Substitutions in a minibinder against a YbjN domain-containing protein

The target is a bacterial YbjN domain-containing protein: MKTKEDIEGYLIRLELPFEEVEDGLWVIHDDISHVDNIVVLYDPPIVVFRVKLMEVPTQRREEFFELLLRFNATHMIHGAYGIENGNVVIIDTLQAENLDFNEFQASVEALSLAIAQDYDTLAAFRSPTTS

The starting minibinder is: GPLTPRQKIALTALEAFEKYAKLHNAKLEFKYDEDGEPYALIYRYNKKGEIETVRKFRALAKILMNQ

Modelled complex:
């Protein structure tokens, strides 16, 4: 079973800025992107990665939800879109048992890239329309 | 025919790397380090004409550049 200290070691090896905000809860920062505050939670027997992207739109909601489901099925390398408390999130969950650095790094990278790939498309649903 | 699951993952990674670079007004380069390990380098030139690394992606670069 990987320990909290093992996970912190992985965070150090990433060479991205991070801070521990509560015991076993870290935030990874990439201040160049729109939304890239990746939350990492050590909650044995799992490690959870979470990013909050935006509020769910008030219009075109059926089309929006279908798009999220299609993204989950087609191009998510790791993690999945979800809805939590009216917000769009990406969540990835790994087993802490025998978790290696490559798997940890892949999850962080996948969330960063998913945001870069999808954010503008999803955000367009929150823009007012002329009709 | 249709892409295999591996091909879809590789295409997804390539498109995502390109979008990441564009978002940061940066260039994308796929490289191998001294140990032969692949990585994706996202970079731009600073005011002095020197390379400024924006980000490196290693784990997902292996998916795209897998041998």
């Amino acid at each position: 079973m990987k320990t909290k200290e093992d996970i912190e070691g992985y965070l150090i090896r990433l060479e991205l800025p991070f801070e521990e905000v509560e015991d076993g809860l870290w935030v990874i920062h990439d201040d160049i992107s729109h939304v890239d505050n990746i939350v990492v939670l050590y909650d044995p027997p799992i490690v959870v990665f979470r990013v909050k992207l935006m509020e769910v739109p008030t219009q075109r909601r059926e089309e929006f939800f279908e798009l999220l489901l299609r993204f989950n099925a087609t191009h998510m390398i790791h993690g999945a879109y979800g809805i939590e408390n009216g917000n769009v999130v990406i969540i990835d969950t790994l087993q802490a048992e025998n978790l290696d650095f490559n798997e940890f790094q892949a999850s962080v990278e996948a969330l960063s890239l998913a945001i870069a790939q999808d954010y503008d498309t999803l955000a367009a649903f929150r823009s007012p329309t002329t009709s | 025919g249709p892409l295999t699951p591996r091909q879809k993952i590789a295409l997804t990674a390539l498109e995502a790397f390109e979008k990441y670079a564009k978002l940061h007004n940066a260039k994308l380069e796929f490289k191998y380090d001294e140990d032969g390990e692949p990585y994706a380098l996202i970079y731009r030139y600073n005011k002095k004409g020197e390379i400024e690394t924006v980000r490196k992606f290693r784990a997902l670069a292996k998916i795209l550049m897998n041998q």

All structures and outcomes described here come from computation, and none has been measured.

The first step is L60M, in the binder's second helix. By the model's reckoning, this variant binds more strongly than the starting design, and it becomes the current lead. Like leucine, methionine lies against target I77, E109, A110 and L113 and hydrogen-bonds through its backbone to E109. Contact with target A106 goes, while binder I63 now reaches target I77. The flexible, unbranched side chain may fit this largely nonpolar patch better.

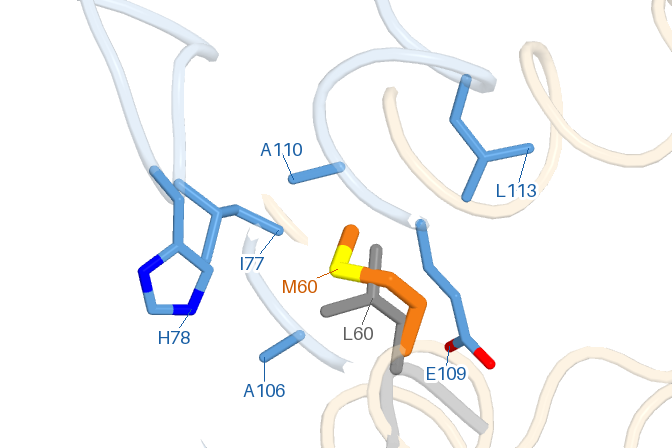
L60M among target I77, A106, E109, A110 and L113, with the old side chain gray, the new one orange and target residues blue. In every panel, a dashed line is a polar contact in that particular model; the text counts only contacts that most of the models share.

The predicted outcome for F57L, in the third strand, is a large loss against the current lead. Phenylalanine rests on target E109 and L113, whereas the leucine variant cannot be placed reliably on the target. Nonpolar character alone seems insufficient, and F57 stays.

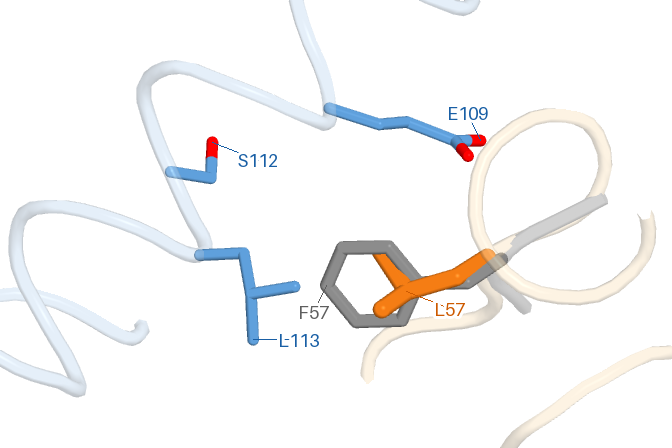
F57L beside target E109, S112 and L113.

E29D/A59Q merits a look because it improves predicted binding. Binder position 29, in the first strand, makes no lasting target contact with either residue. In the second helix, glutamine keeps alanine's contacts with target Q105, A106 and E109 and adds hydrogen bonds to N102 and Q105. Target D30 gains a hydrogen bond from binder H24 and loses its salt bridge to binder R55. Pairing amide with amide plausibly helps, though neither substitution is tested alone. Both are carried forward.

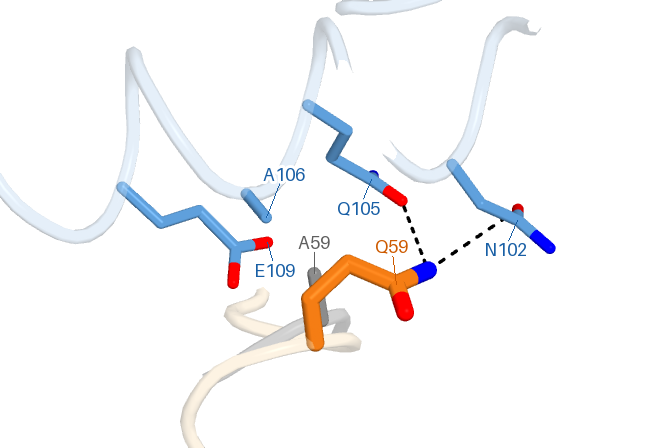
A59Q with target N102, Q105, A106 and E109.

The model rates R55L/F57N a far weaker binder than the current lead. In the lead's third strand, R55 touches target L16 and hydrogen-bonds to S112, while binder F57 covers target E109 and L113. The variant has no dependable bound structure, and the loss cannot be divided between its substitutions. Neither is kept.

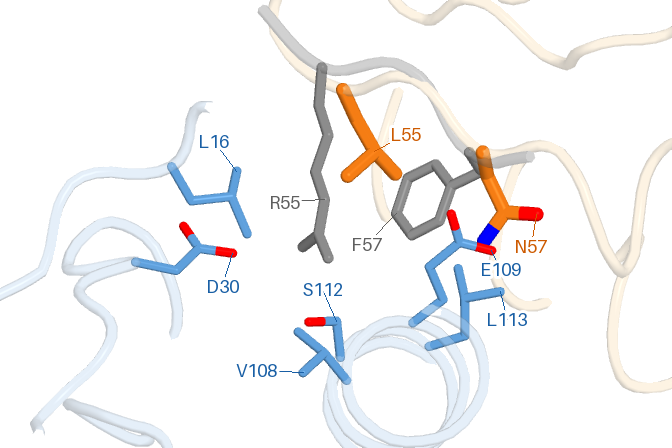
R55L/F57N laid onto the earlier design's pose, near target L16, D30, E109, S112 and L113.

For Q59F, the computed result is a large loss. The ring lies against target I77, H78 and A106, giving up glutamine's hydrogen bonds to target N102 and Q105. Target D30 also switches from binder H24 back to R55. The new packing apparently cannot replace the polar contacts, and glutamine remains.

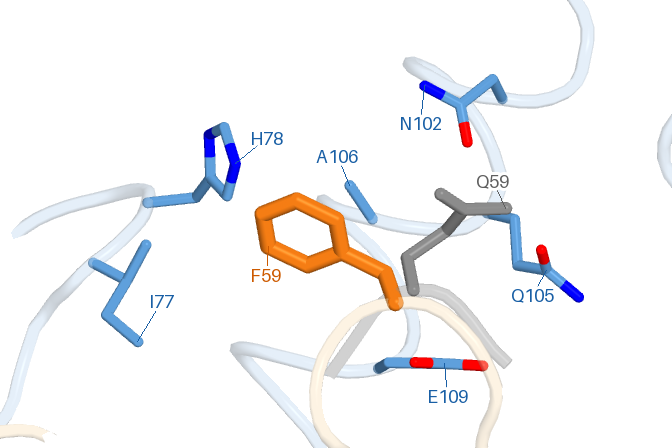
Q59F among target I77, H78, N102, Q105 and A106.

R55T is of interest because it severely impairs modelled binding. Threonine holds neither of arginine's contacts, with target L16 and S112, and binder H24 loses its hydrogen bond to target D30. A short side chain probably cannot span the gap from this strand, so R55 is retained.

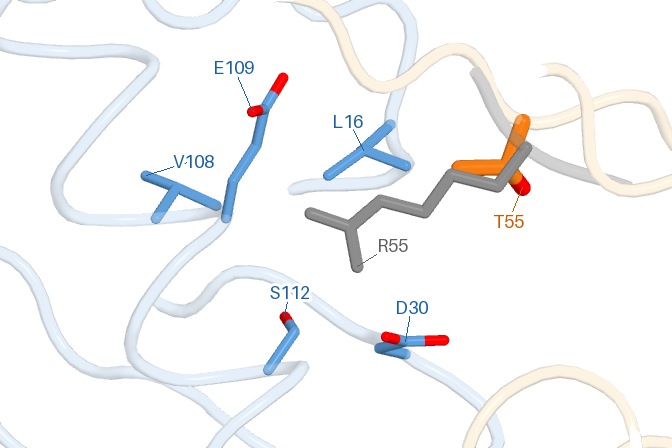
R55T with target L16, D30 and S112.

As the model has it, L64V, in the second helix, binds more strongly than the current lead and takes its place. Neither leucine nor valine is in steady contact with the target, so the contacts leave this gain unexplained.

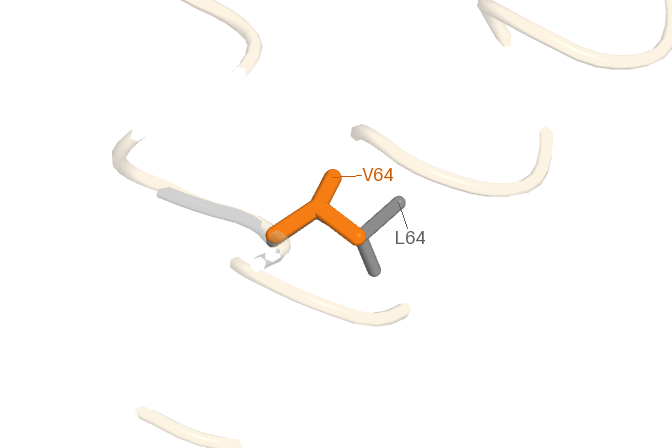
L64V, with no target residue close enough to be drawn.

Set against this new lead, Y43W is predicted to be a wash. Neither aromatic side chain at this second-strand position engages the target consistently, and tyrosine stays.

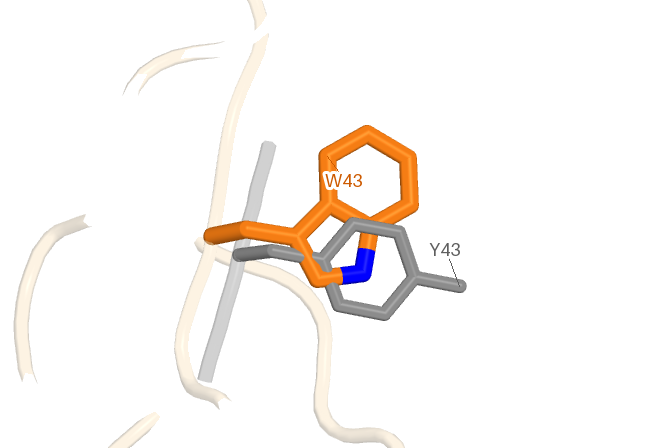
Y43W, with no target residue near enough to show.

K56T deserves a look because it leaves predicted binding about where it was. Although it sits between binder R55 and F57, either residue only grazes target E109, in keeping with the way side chains alternate between the faces of a strand. The lead keeps lysine.

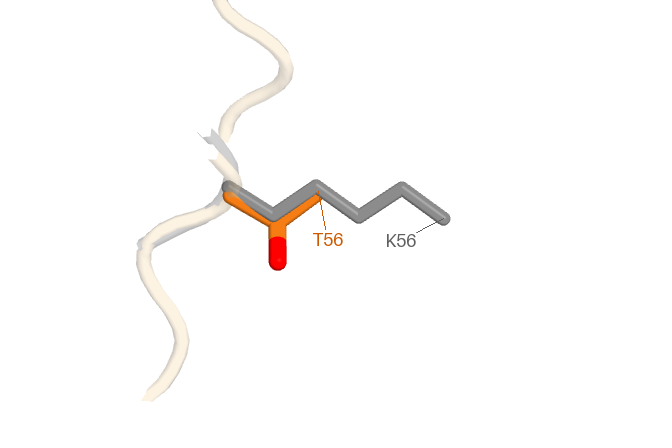
K56T, with no target residue within drawing distance.

By the model's estimate, H24R, in the first helix, binds about as well as the current lead. Histidine, which in this lead leans on target I32, gives way to an arginine that forms a salt bridge with target D30. The exchange seems even and is not adopted.

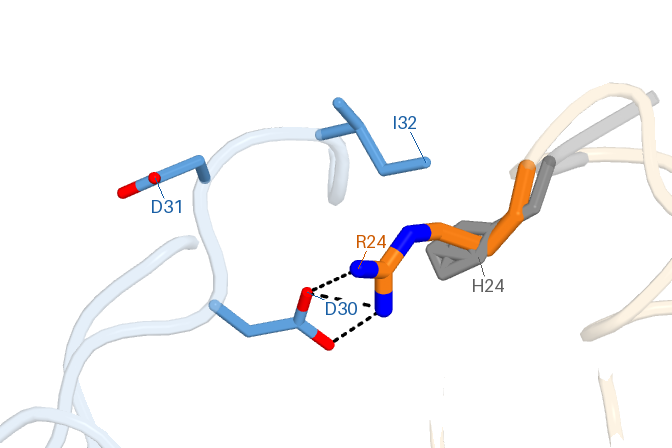
H24R beside target D30, D31 and I32.

The computed outcome for I9K, also in the first helix, is a draw. Lysine preserves isoleucine's contact with target I77, touches T74 and hydrogen-bonds to the target backbone at A73, T74 and M76. The cost of stripping water from a charged group may offset these bonds. Isoleucine stays.

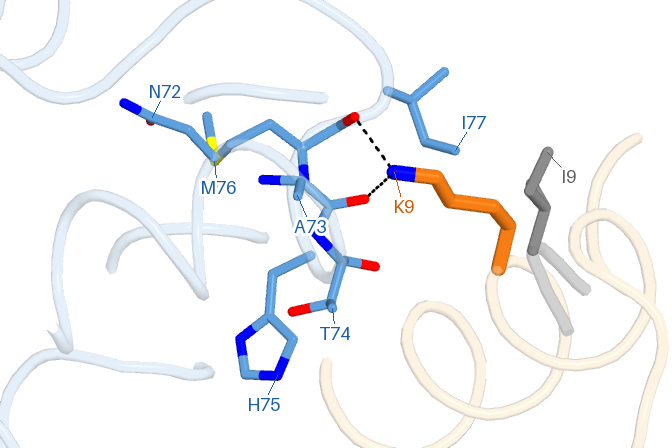
I9K with target A73, T74, M76 and I77.

L23A/M60R is worth examining because it sharply weakens predicted binding. In the first helix, alanine loses leucine's contact with target A116. Arginine keeps the backbone bond to target E109 but no longer packs against it, and brings a charge up to target I77, A110 and L113. Binder I63 leaves target I77, while binder F57 gains target S112. Burying a charge is a plausible cost, but the shortened side chain may contribute too, and both substitutions are dropped.

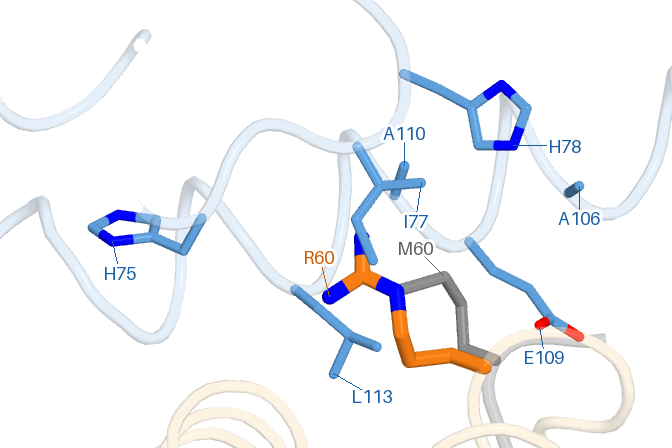
M60R among target I77, E109, A110 and L113.

The model finds M60L a far weaker binder than the current lead. Restoring leucine recovers the contact with target A106 and keeps methionine's other partners, so the contacts alone do not explain the loss. As in the first step, methionine is preferred, perhaps for its shape, and it is retained.

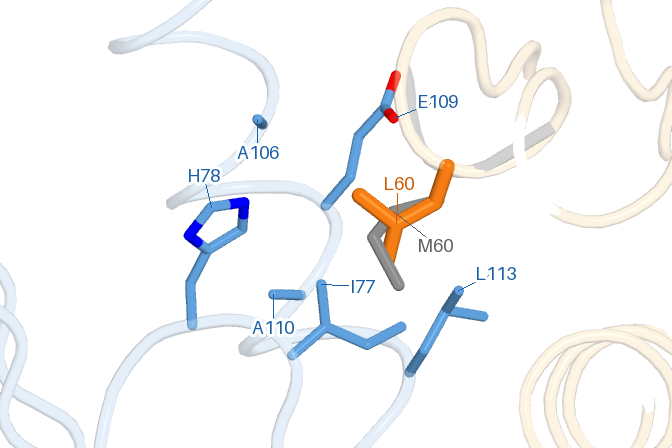
M60L among target I77, A106, E109, A110 and L113.

With the current lead as reference, F57K brings a large predicted loss. The ring that lay on target E109 and L113 is gone, and no trustworthy binding arrangement emerges. Lysine could in principle pair with that glutamate, but this appears to be no replacement for aromatic packing. F57 stays.

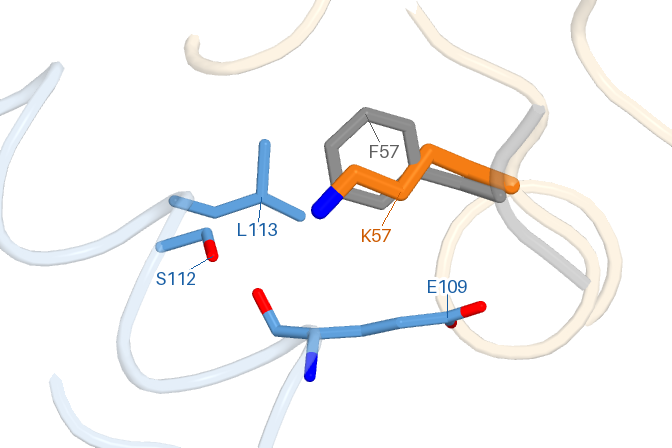
F57K laid onto the earlier design's pose, beside target E109, S112 and L113.

H24R/F57Y merits attention because it impairs modelled binding. Tyrosine retains the ring contacts with target E109 and L113 and adds packing and a hydrogen bond at S112. Arginine trades histidine's contact with target I32 for a salt bridge and a backbone hydrogen bond at target D31. Meanwhile, binder R55 loses its bond to target S112, and binder K19 its bond to target Q117. Since H24R alone is neutral, the tyrosine or the combination is the likely cause, possibly through competition for target S112. The pair is not kept.

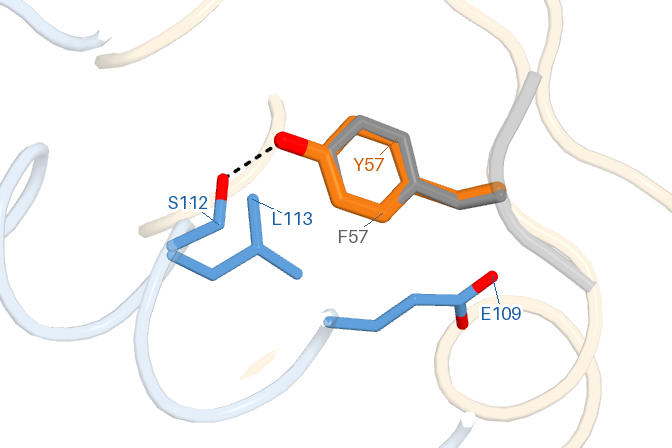
F57Y with target E109, S112 and L113.

In the model's judgment, F17N binds far more weakly than the current lead. This first-helix phenylalanine lies on target L113, and with asparagine the complex cannot be modelled with confidence. A small polar group probably disrupts the nonpolar cluster around that leucine, so F17 remains.

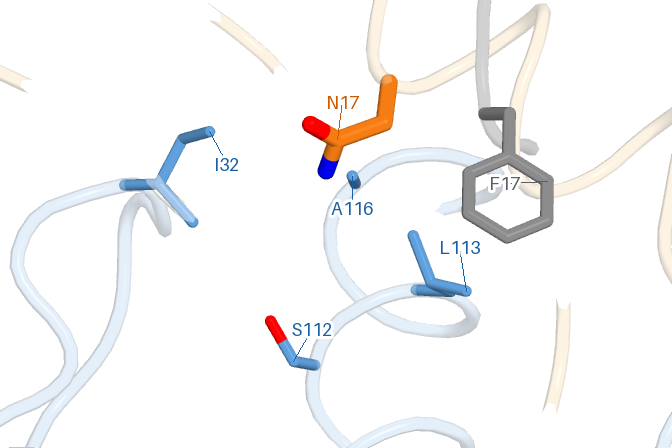
F17N near target I32, S112, L113 and A116.

The expected outcome for Q59E is little change. Glutamate loses the hydrogen bonds to target N102 and Q105 but still sits against both and A106, with its backbone bonded to target E109. This suggests that a polar side chain of the right size matters more than those particular bonds. Glutamine is kept.

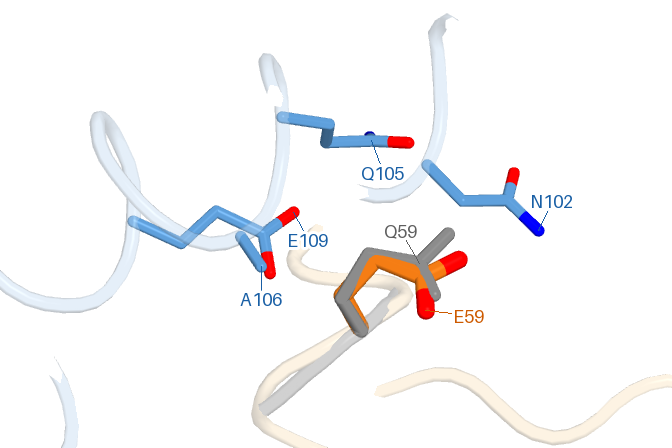
Q59E with target N102, Q105, A106 and E109.

K19A is worth noting because it hardly moves predicted binding. Alanine, in the first helix, still touches target Q117 but gives up lysine's hydrogen bond to that residue's backbone and its contact with target A116. Binder L23 picks up target S33. The lysine appears dispensable, though the lead is unchanged.

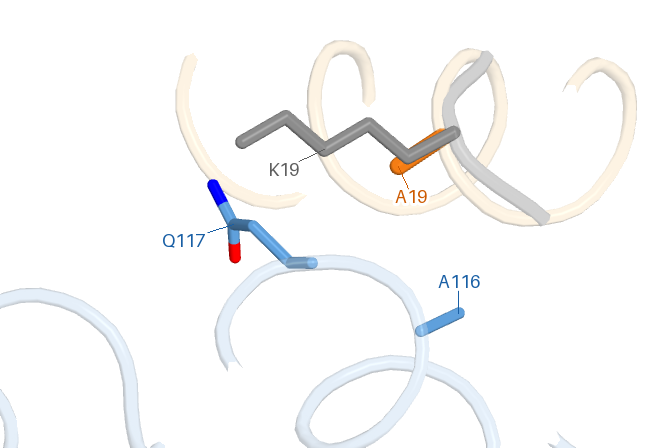
K19A beside target A116 and Q117.

By the model's reckoning, F17I/Q59Y is a far weaker binder than the current lead. Isoleucine, like phenylalanine, meets target L113. Tyrosine leaves target N102 and Q105 for I77 and H78, hydrogen-bonding to the latter. The shift resembles that of Q59F and suggests the same penalty, although F17I may share the responsibility. Neither is carried forward.

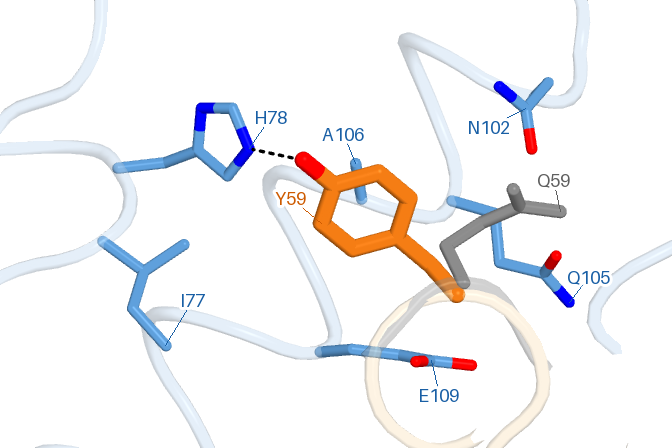
Q59Y among target I77, H78, N102, Q105 and A106.

The best design overall carries E29D/A59Q/L60M/L64V and is predicted, with a confidently modelled interface, to bind far better than the start: GPLTPRQKIALTALEAFEKYAKLHNAKLDFKYDEDGEPYALIYRYNKKGEIETVRKFRQMAKIVMNQ

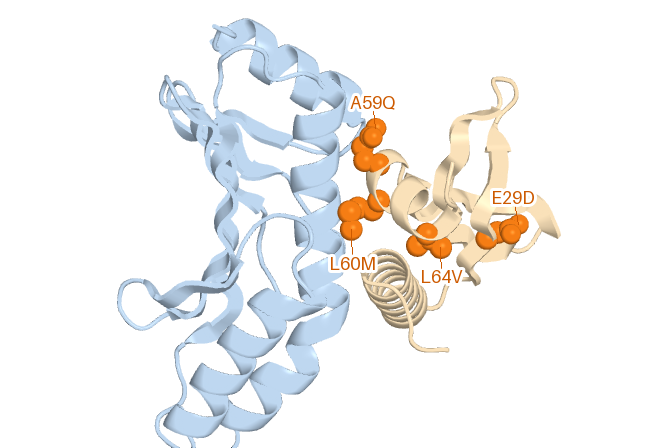
The final complex, with the target pale blue, the binder pale orange and side chains that differ from the start as orange spheres.

The predictions favor a binder that surrounds target L113 with nonpolar side chains, supplied here by A16, F17, Y20, F57 and M60. Phenylalanine is the preferred residue among those tried at binder positions 17 and 57, and methionine is preferred at 60, where it also reaches target I77 and A110. Beside this patch, the backbone of binder residues 58 to 60 hydrogen-bonds to target E109. The models also favor the long reach of binder R55 to target L16 and S112, and glutamine or glutamate at binder position 59, facing target N102 and Q105. Valine is favored over leucine at binder position 64, for no evident reason in the contacts.

Binder positions 9, 19, 24, 43 and 56 tolerate the single substitutions tried, and added hydrogen bonds or salt bridges there bring no predicted gain. The predictions argue against an aromatic ring at 59, a short side chain at 55, loss of the ring at 17 or 57, and leucine or, less certainly, arginine at 60.